# Side-chain swaps in a minibinder against 6-carboxy-5,6,7,8-tetrahydropterin synthase

A tyrosine sitting directly after a proline is the landmark of one largely helical face of bacterial 6-carboxy-5,6,7,8-tetrahydropterin synthase, the target here.

Target sequence: MYEITTEVQFSAAHRLKNYSGPCENLHGHNWLVKATVRCSNLDISGIGIDFKVLKKHLREIVSNFDHKDLNAVLDPYNLNPSSENIAHFIFDCLKENLSGWDGTVARVEVFETPGNSAAYYE

Starting minibinder: QKKRPYGRYEDYKEEMLRAAEAGDERELDKLIKEYFRKLGFKDSKVFFRMLRRPIRERLRERKKQ

This is the structural model for those sequences.
Amino acid sequence: MYEITTEVQFSAAHRLKNYSGPCENLHGHNWLVKATVRCSNLDISGIGIDFKVLKKHLREIVSNFDHKDLNAVLDPYNLNPSSENIAHFIFDCLKENLSGWDGTVARVEVFETPGNSAAYYE
Amino acid sequence: QKKRPYGRYEDYKEEMLRAAEAGDERELDKLIKEYFRKLGFKDSKVFFRMLRRPIRERLRERKKQ
Repeated sequence: MYEITTEVQFSAAHRLKNYSGPCENLHGHNWLVKATVRCSNLDISGIGIDFKVLKKHLREIVSNFDHKDLNAVLDPYNLNPSSENIAHFIFDCLKENLSGWDGTVARVEVFETPGNSAAYYE
Repeated sequence: QKKRPYGRYEDYKEEMLRAAEAGDERELDKLIKEYFRKLGFKDSKVFFRMLRRPIRERLRERKKQ
């Protein structure tokens, strides 16, 4: 098995509903997203998935988060914009985008701030 | 007349469900795209599908009652 990882960043604001503390007010972060996919098969060039292809899918997903209020972005999906929910949502979106590829999405890790992350994996 | 359906998801949700219930797929797609435009979303097929699919699944579950 091989794992392939790429990352992208976006800037967005959020507030945590039903939370007592400073995070209940709208505030902004520079978010980092790391996505890991897994495969058994390599092509003739020894590649499981092109980094540019993987990054393009990940960028497509986060482009609708960028410069947005994540509460508004995630409202139709009924998700409080915690790092955990953002990681899971991005995982599901990436899984949809890669459904024609013979590998799998392994893990999405979302850093709200440097050194502080949540991940969803299967 | 009607409350404006644009702005927040609550303003669009019932019209989307009605369009889906009537089998009016063009109206459903138009409403989702208009809502996305109000949010400043870029055209994203995955965000569209992730919203559209649950609306259709919810409607199928209601009709099976």

All structures and binding effects below were inferred by computation, and none was observed experimentally. The 65-residue starting design had no reliable pose on the target. Every swap was made in the binder, and each mutant was built on and compared with the current lead, the best design up to that point.

## Y35F, F41M, K42E and M50K

Together, these swaps were predicted to weaken binding. They spanned helix 2 (position 35), the following loop (41 and 42) and helix 3 (50). Neither design could be placed reliably, so contacts could not explain the decline.

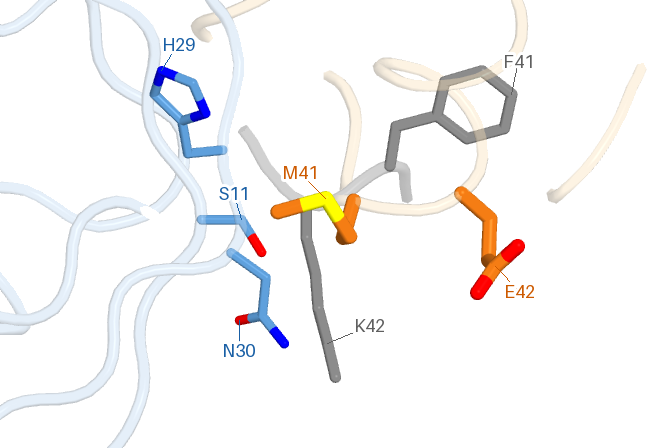
F41M and K42E near target S11, H29 and N30, with the old binder laid onto the new pose, old side chains gray, new ones orange and target residues blue. Throughout, dashed lines are the polar contacts of just the one model drawn; the description keeps to bonds found in a majority of the models.

## M50R

Predicted binding was essentially unchanged by M50R. Replacing a nonpolar side chain with a positive one in helix 3 left the pose uncertain.

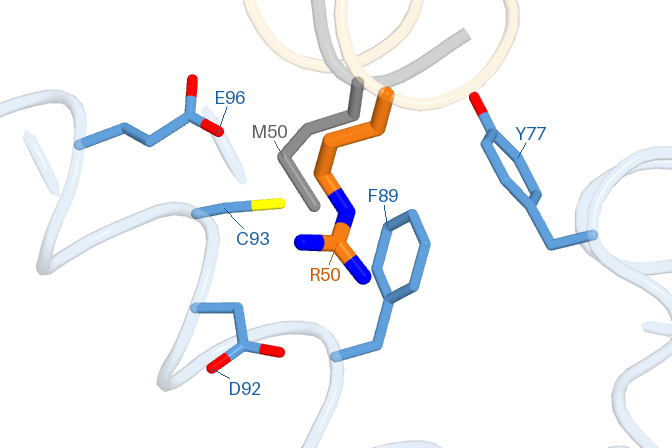
M50R with target Y77, F89, D92, C93 and E96.

## A19L

A19L also left predicted affinity about the same. Extra hydrophobic bulk in helix 1 produced no dependable pose, and the starting design remained the current lead.

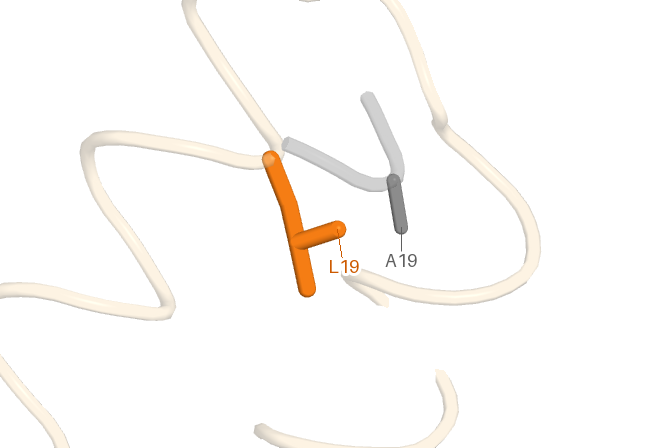
A19L, with no target residue close enough to draw.

## D43N

Predicted affinity increased greatly with D43N, and this mutant became the current lead. The binder now had a defined pose, with its loop residue N43 resting against target E60, hydrogen bonding to target S63 and making a backbone hydrogen bond with target N64. Asparagine is about the size of aspartate but neutral, so the swap plausibly relieved repulsion from that glutamate.

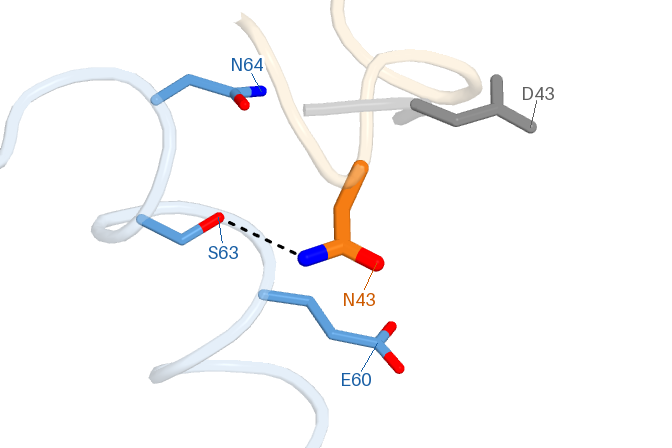
D43N with target E60, S63 and N64.

## K42Y

K42Y was predicted to weaken binding sharply and was discarded. The loop lysine had made a backbone hydrogen bond with target N64, whereas tyrosine found no lasting partner. Binder N43 also lost target E60 and S63, and binder Y35 lost its bond to target A72. New contacts elsewhere did not compensate, suggesting that the ring had shifted the loop unfavorably.

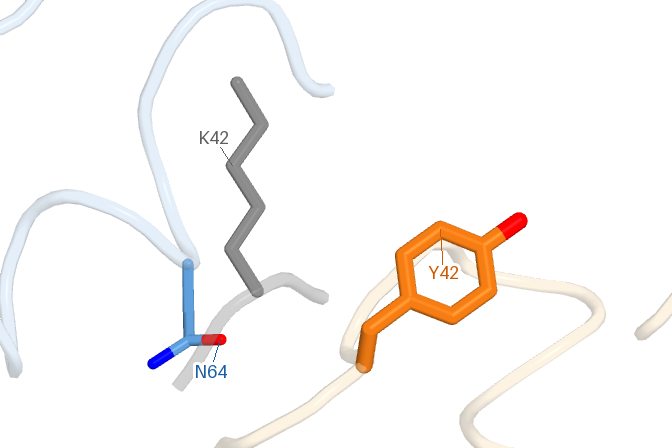
K42Y beside target N64.

## F41M and M50R

Predicted binding improved with this pair, and both swaps were kept. In the loop, M41 lay against target N64 and V73, as phenylalanine had. Binder M50 had contacted only target D92, while R50 formed a salt bridge with it and also reached target F89, C93 and E96. Arginine's long stem and charged tip seemed suited to this mixed surface, although neither swap was isolated in this background.

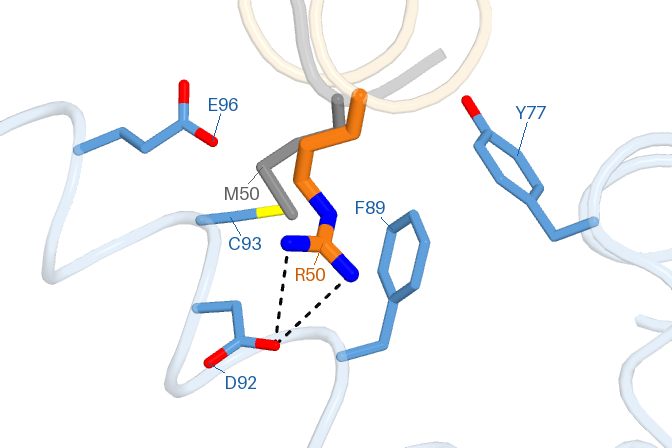
M50R among target Y77, F89, D92, C93 and E96.

## R49H and R50M

These helix 3 swaps left predicted binding about level and were not kept. Binder H49 replaced a salt bridge to target E96 with a hydrogen bond and packing. Binder M50 gave up the bridge to target D92 and only grazed the surface, while binder V46 gained contact with target N97. Apparently neither bridge was indispensable.

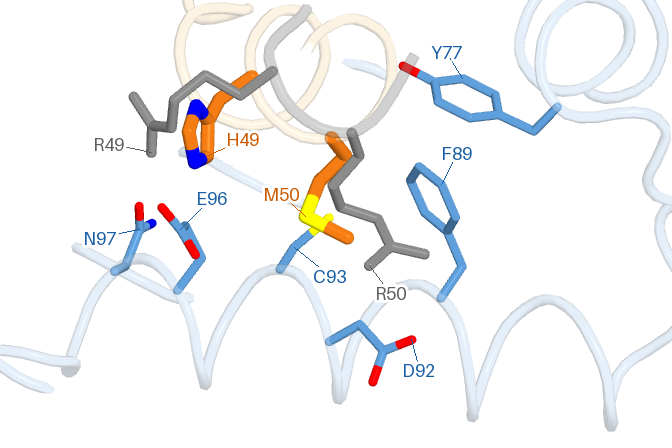
R49H and R50M near target Y77, F89, D92, C93, E96 and N97.

## L51W

Predicted affinity decreased steeply with L51W, so leucine stayed. It had covered target P76 and Y77 from helix 3, but tryptophan held only the tyrosine. Although the binder's I32 and F36 gained contacts, its N43 lost target E60 and its R53 lost a salt bridge to target E96. The larger ring probably pushed the binder out of position.

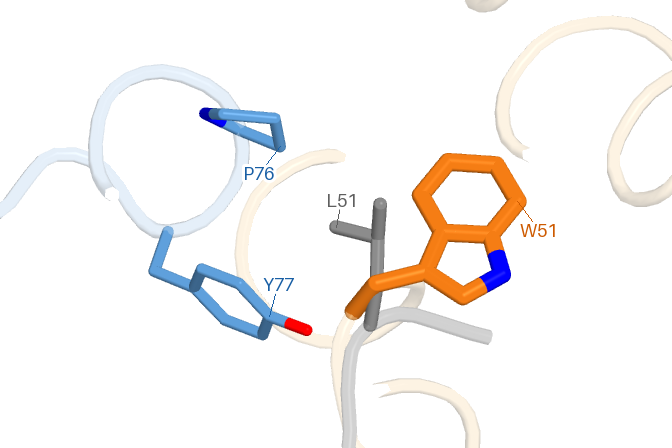
L51W against target P76 and Y77.

## L39F

L39F greatly reduced predicted binding and was rejected. The helix 2 leucine had nestled against target A72 and V73, and the mutant could no longer be placed reliably. A rigid aromatic ring may have been too bulky there.

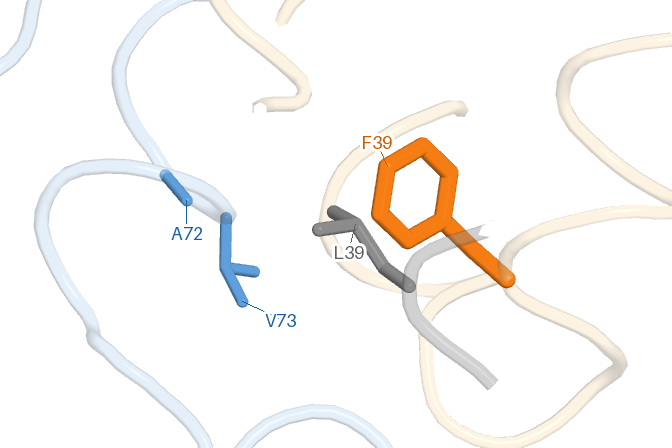
L39F near target A72 and V73, with the mutant laid onto the earlier design's pose.

## S44A and P54V

This pair was predicted to strengthen binding and entered the current lead. Loop position 44 brushed target N64 both before and after. In helix 3, V54 made light contact with target P76 and Y77, where proline had made none that lasted. Binder R58 gained a hydrogen bond to the backbone of target P76, while binder N43 lost its bond to target S63. Removing proline may have regularized the helix, though the two swaps were not tested separately.

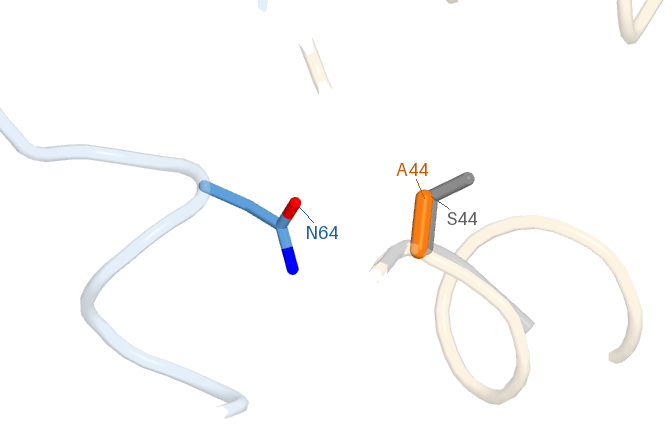
S44A beside target N64.

## Y6N

Predicted affinity hardly moved with Y6N, which was not adopted. Neither residue at this loop position engaged the target steadily. Binder E10 came close to the similarly charged target D75, without an evident net cost.

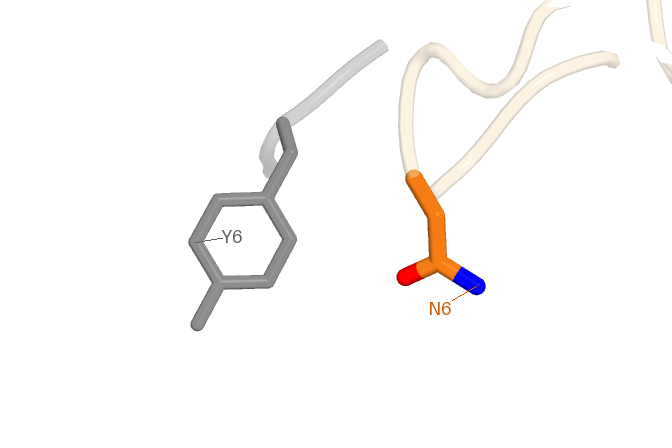
Y6N, with the old binder laid onto the new pose and no target residue near enough to draw.

## Y9W, F47L, R49N and R53Q

This combination was predicted to weaken binding severely and was dropped. In helix 1, W9 preserved the contacts with target D75 and P76. In helix 3, F47 had reached target I61, N64, F65, V73, F89 and C93, of which leucine retained only N64 and F89. Binder N49 and Q53 both gave up salt bridges to target E96. Lost packing, lost charge pairing or both could have been responsible.

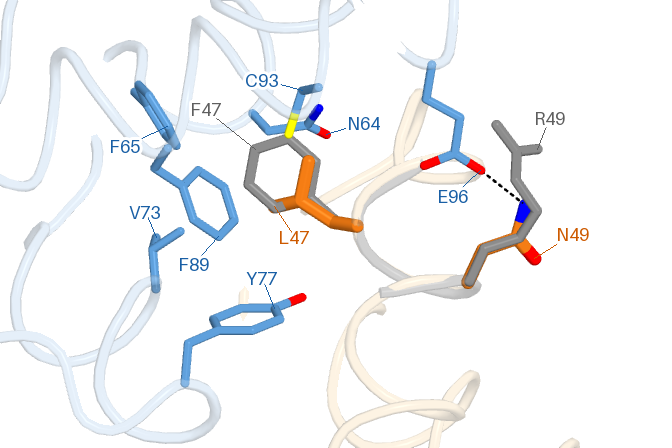
F47L and R49N with target N64, F65, V73, Y77, F89, C93 and E96.

## E21D, Y35L, F48A and K64A

Predicted affinity increased with these swaps, and all were carried forward. Binder positions 21 (helix 1) and 64 (helix 3) had no steady target partners, and position 48 (helix 3) only skimmed target Y77 either way. In helix 2, L35 lost tyrosine's hydrogen bond to the backbone of target A72 and most of its contact with target P76. The contacts did not explain the gain.

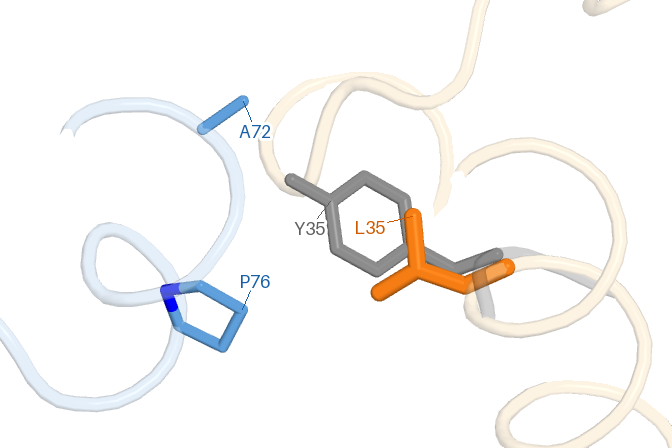
Y35L near target A72 and P76.

## L39F and R58Y

Predicted binding was reduced by this pair, so the current lead stood. Binder L39 had by now only brushed target K68 and A72, and F39 pressed more closely on the latter. In helix 3, Y58 lost arginine's hydrogen bond to the backbone of target P76. Either swap could have contributed, given how L39F had fared alone.

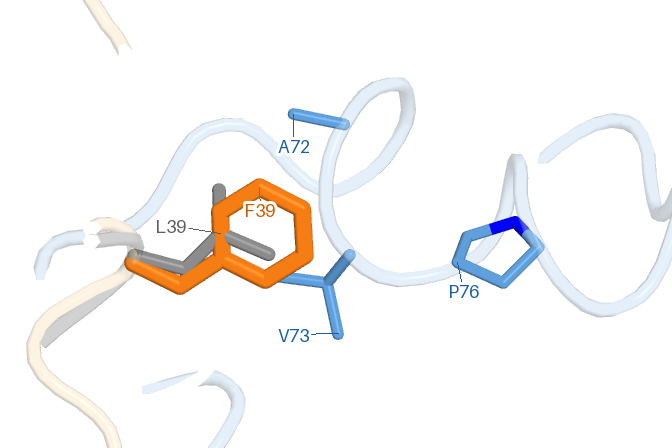
L39F with target A72, V73 and P76.

## N43D and V54P

Restoring these two starting residues caused a large decrease in predicted affinity, and the mutant was discarded. Binder N43 had engaged target E60 and N64, and binder V54 had grazed target P76 and Y77, but now the whole pose became uncertain. Charge repulsion combined with a proline-distorted helix was a plausible cause.

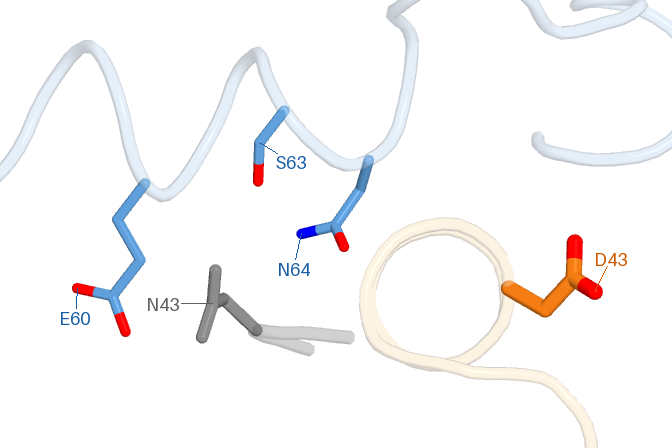
N43D near target E60, S63 and N64, with the mutant laid onto the earlier design's pose.

## A44S and R50K

Predicted binding was effectively unchanged, and neither swap was retained. Binder position 44 still touched target N64 lightly. Binder K50 kept the contact with target F89 and the salt bridge to target D92, added packing against target C93 and lost the bridge to target E96. Lysine appeared able to do much of arginine's job.

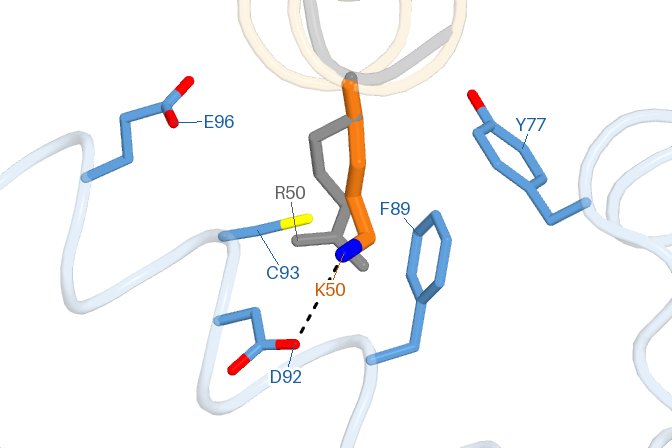
R50K with target Y77, F89, D92, C93 and E96.

## F47A

F47A was predicted to weaken binding greatly, so phenylalanine stayed. The backbone hydrogen bond with target Y77 survived, but the packing against target I61, N64, F65, F89 and C93 vanished. This single swap pointed to the ring itself as an anchor in a largely hydrophobic pocket.

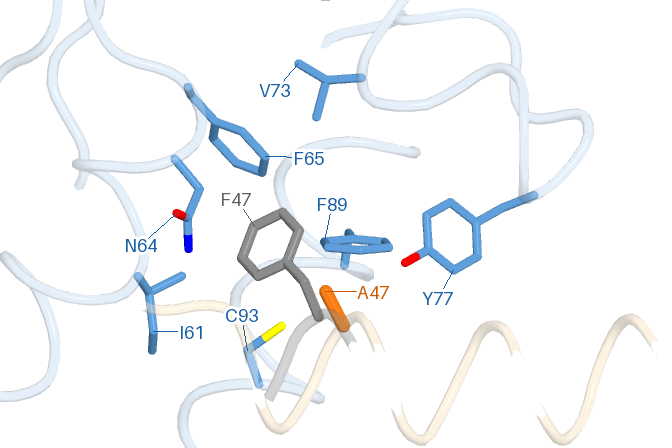
F47A among target I61, N64, F65, V73, Y77, F89 and C93.

## L51E

Predicted binding was much reduced with L51E, which was rejected. Leucine had lain against target P76 and Y77, while the glutamate mutant had no trustworthy pose. Burying a charge against those rings would probably have been costly.

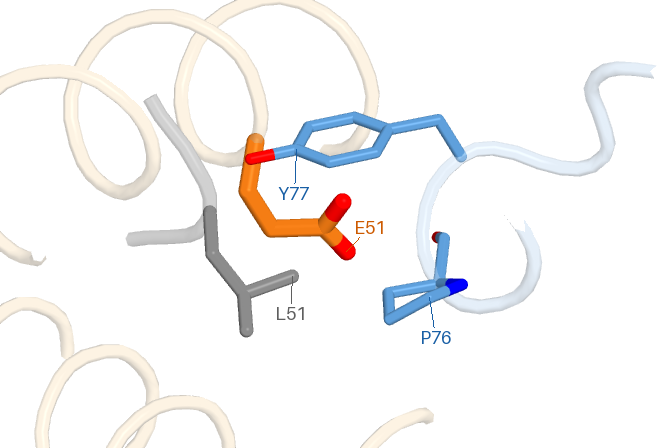
L51E beside target P76 and Y77.

## N43D and R58L

This pair left predicted affinity about the same and was not adopted. Binder D43 kept the contact with target E60 and the backbone bond with target N64, while binder L58 lost the bond to target P76. Aspartate was therefore tolerated here, so repulsion alone could not explain the earlier results. The D43 designs with uncertain poses had all carried P54 too, suggesting that the two were a liability together.

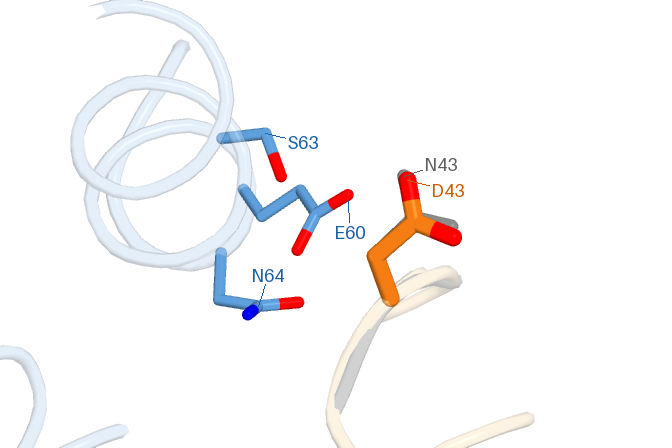
N43D with target E60, S63 and N64.

## What this target wants from a binder

The best design carried E21D, Y35L, F41M, D43N, S44A, F48A, M50R, P54V and K64A. It had a confidently modelled interface and far better predicted binding than the start.

Final sequence: QKKRPYGRYEDYKEEMLRAADAGDERELDKLIKELFRKLGMKNAKVFARRLRRVIRERLRERKAQ

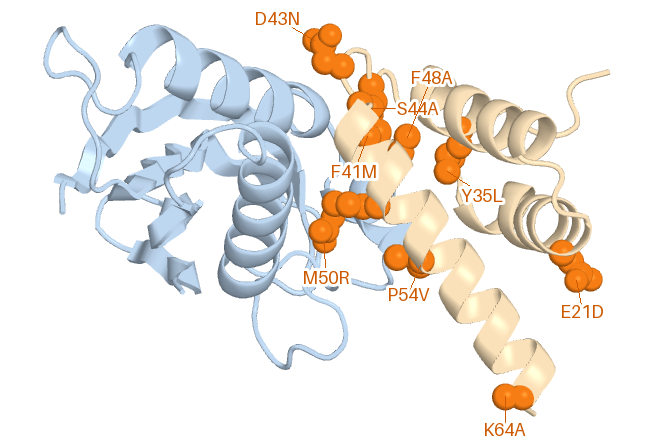
The final complex, with the target pale blue, the binder pale orange and side chains that differ from the start as orange spheres.

The predictions favored a hydrophobic center on binder helix 3: phenylalanine at 47 for the pocket around target I61, F65, F89 and C93, and leucine at 51 against target P76 and Y77. Around it, binder Y9 covered target D75 and P76, binder M41 met target N64 and V73, and binder V46 met target C93 and E96.

At the acidic edge, binder arginines 49, 50 and 53 paired with target D92 or E96, although mutants with histidine at 49 and methionine or lysine at 50 held level. Binder R58 added an apparently dispensable hydrogen bond. The safest modelled choice near target E60 was neutral asparagine at binder 43, accompanied by valine at 54.

The predictions argued against shrinking binder F47, putting tryptophan or glutamate at 51, introducing phenylalanine at 39 or tyrosine at 42, and combining aspartate at 43 with proline at 54.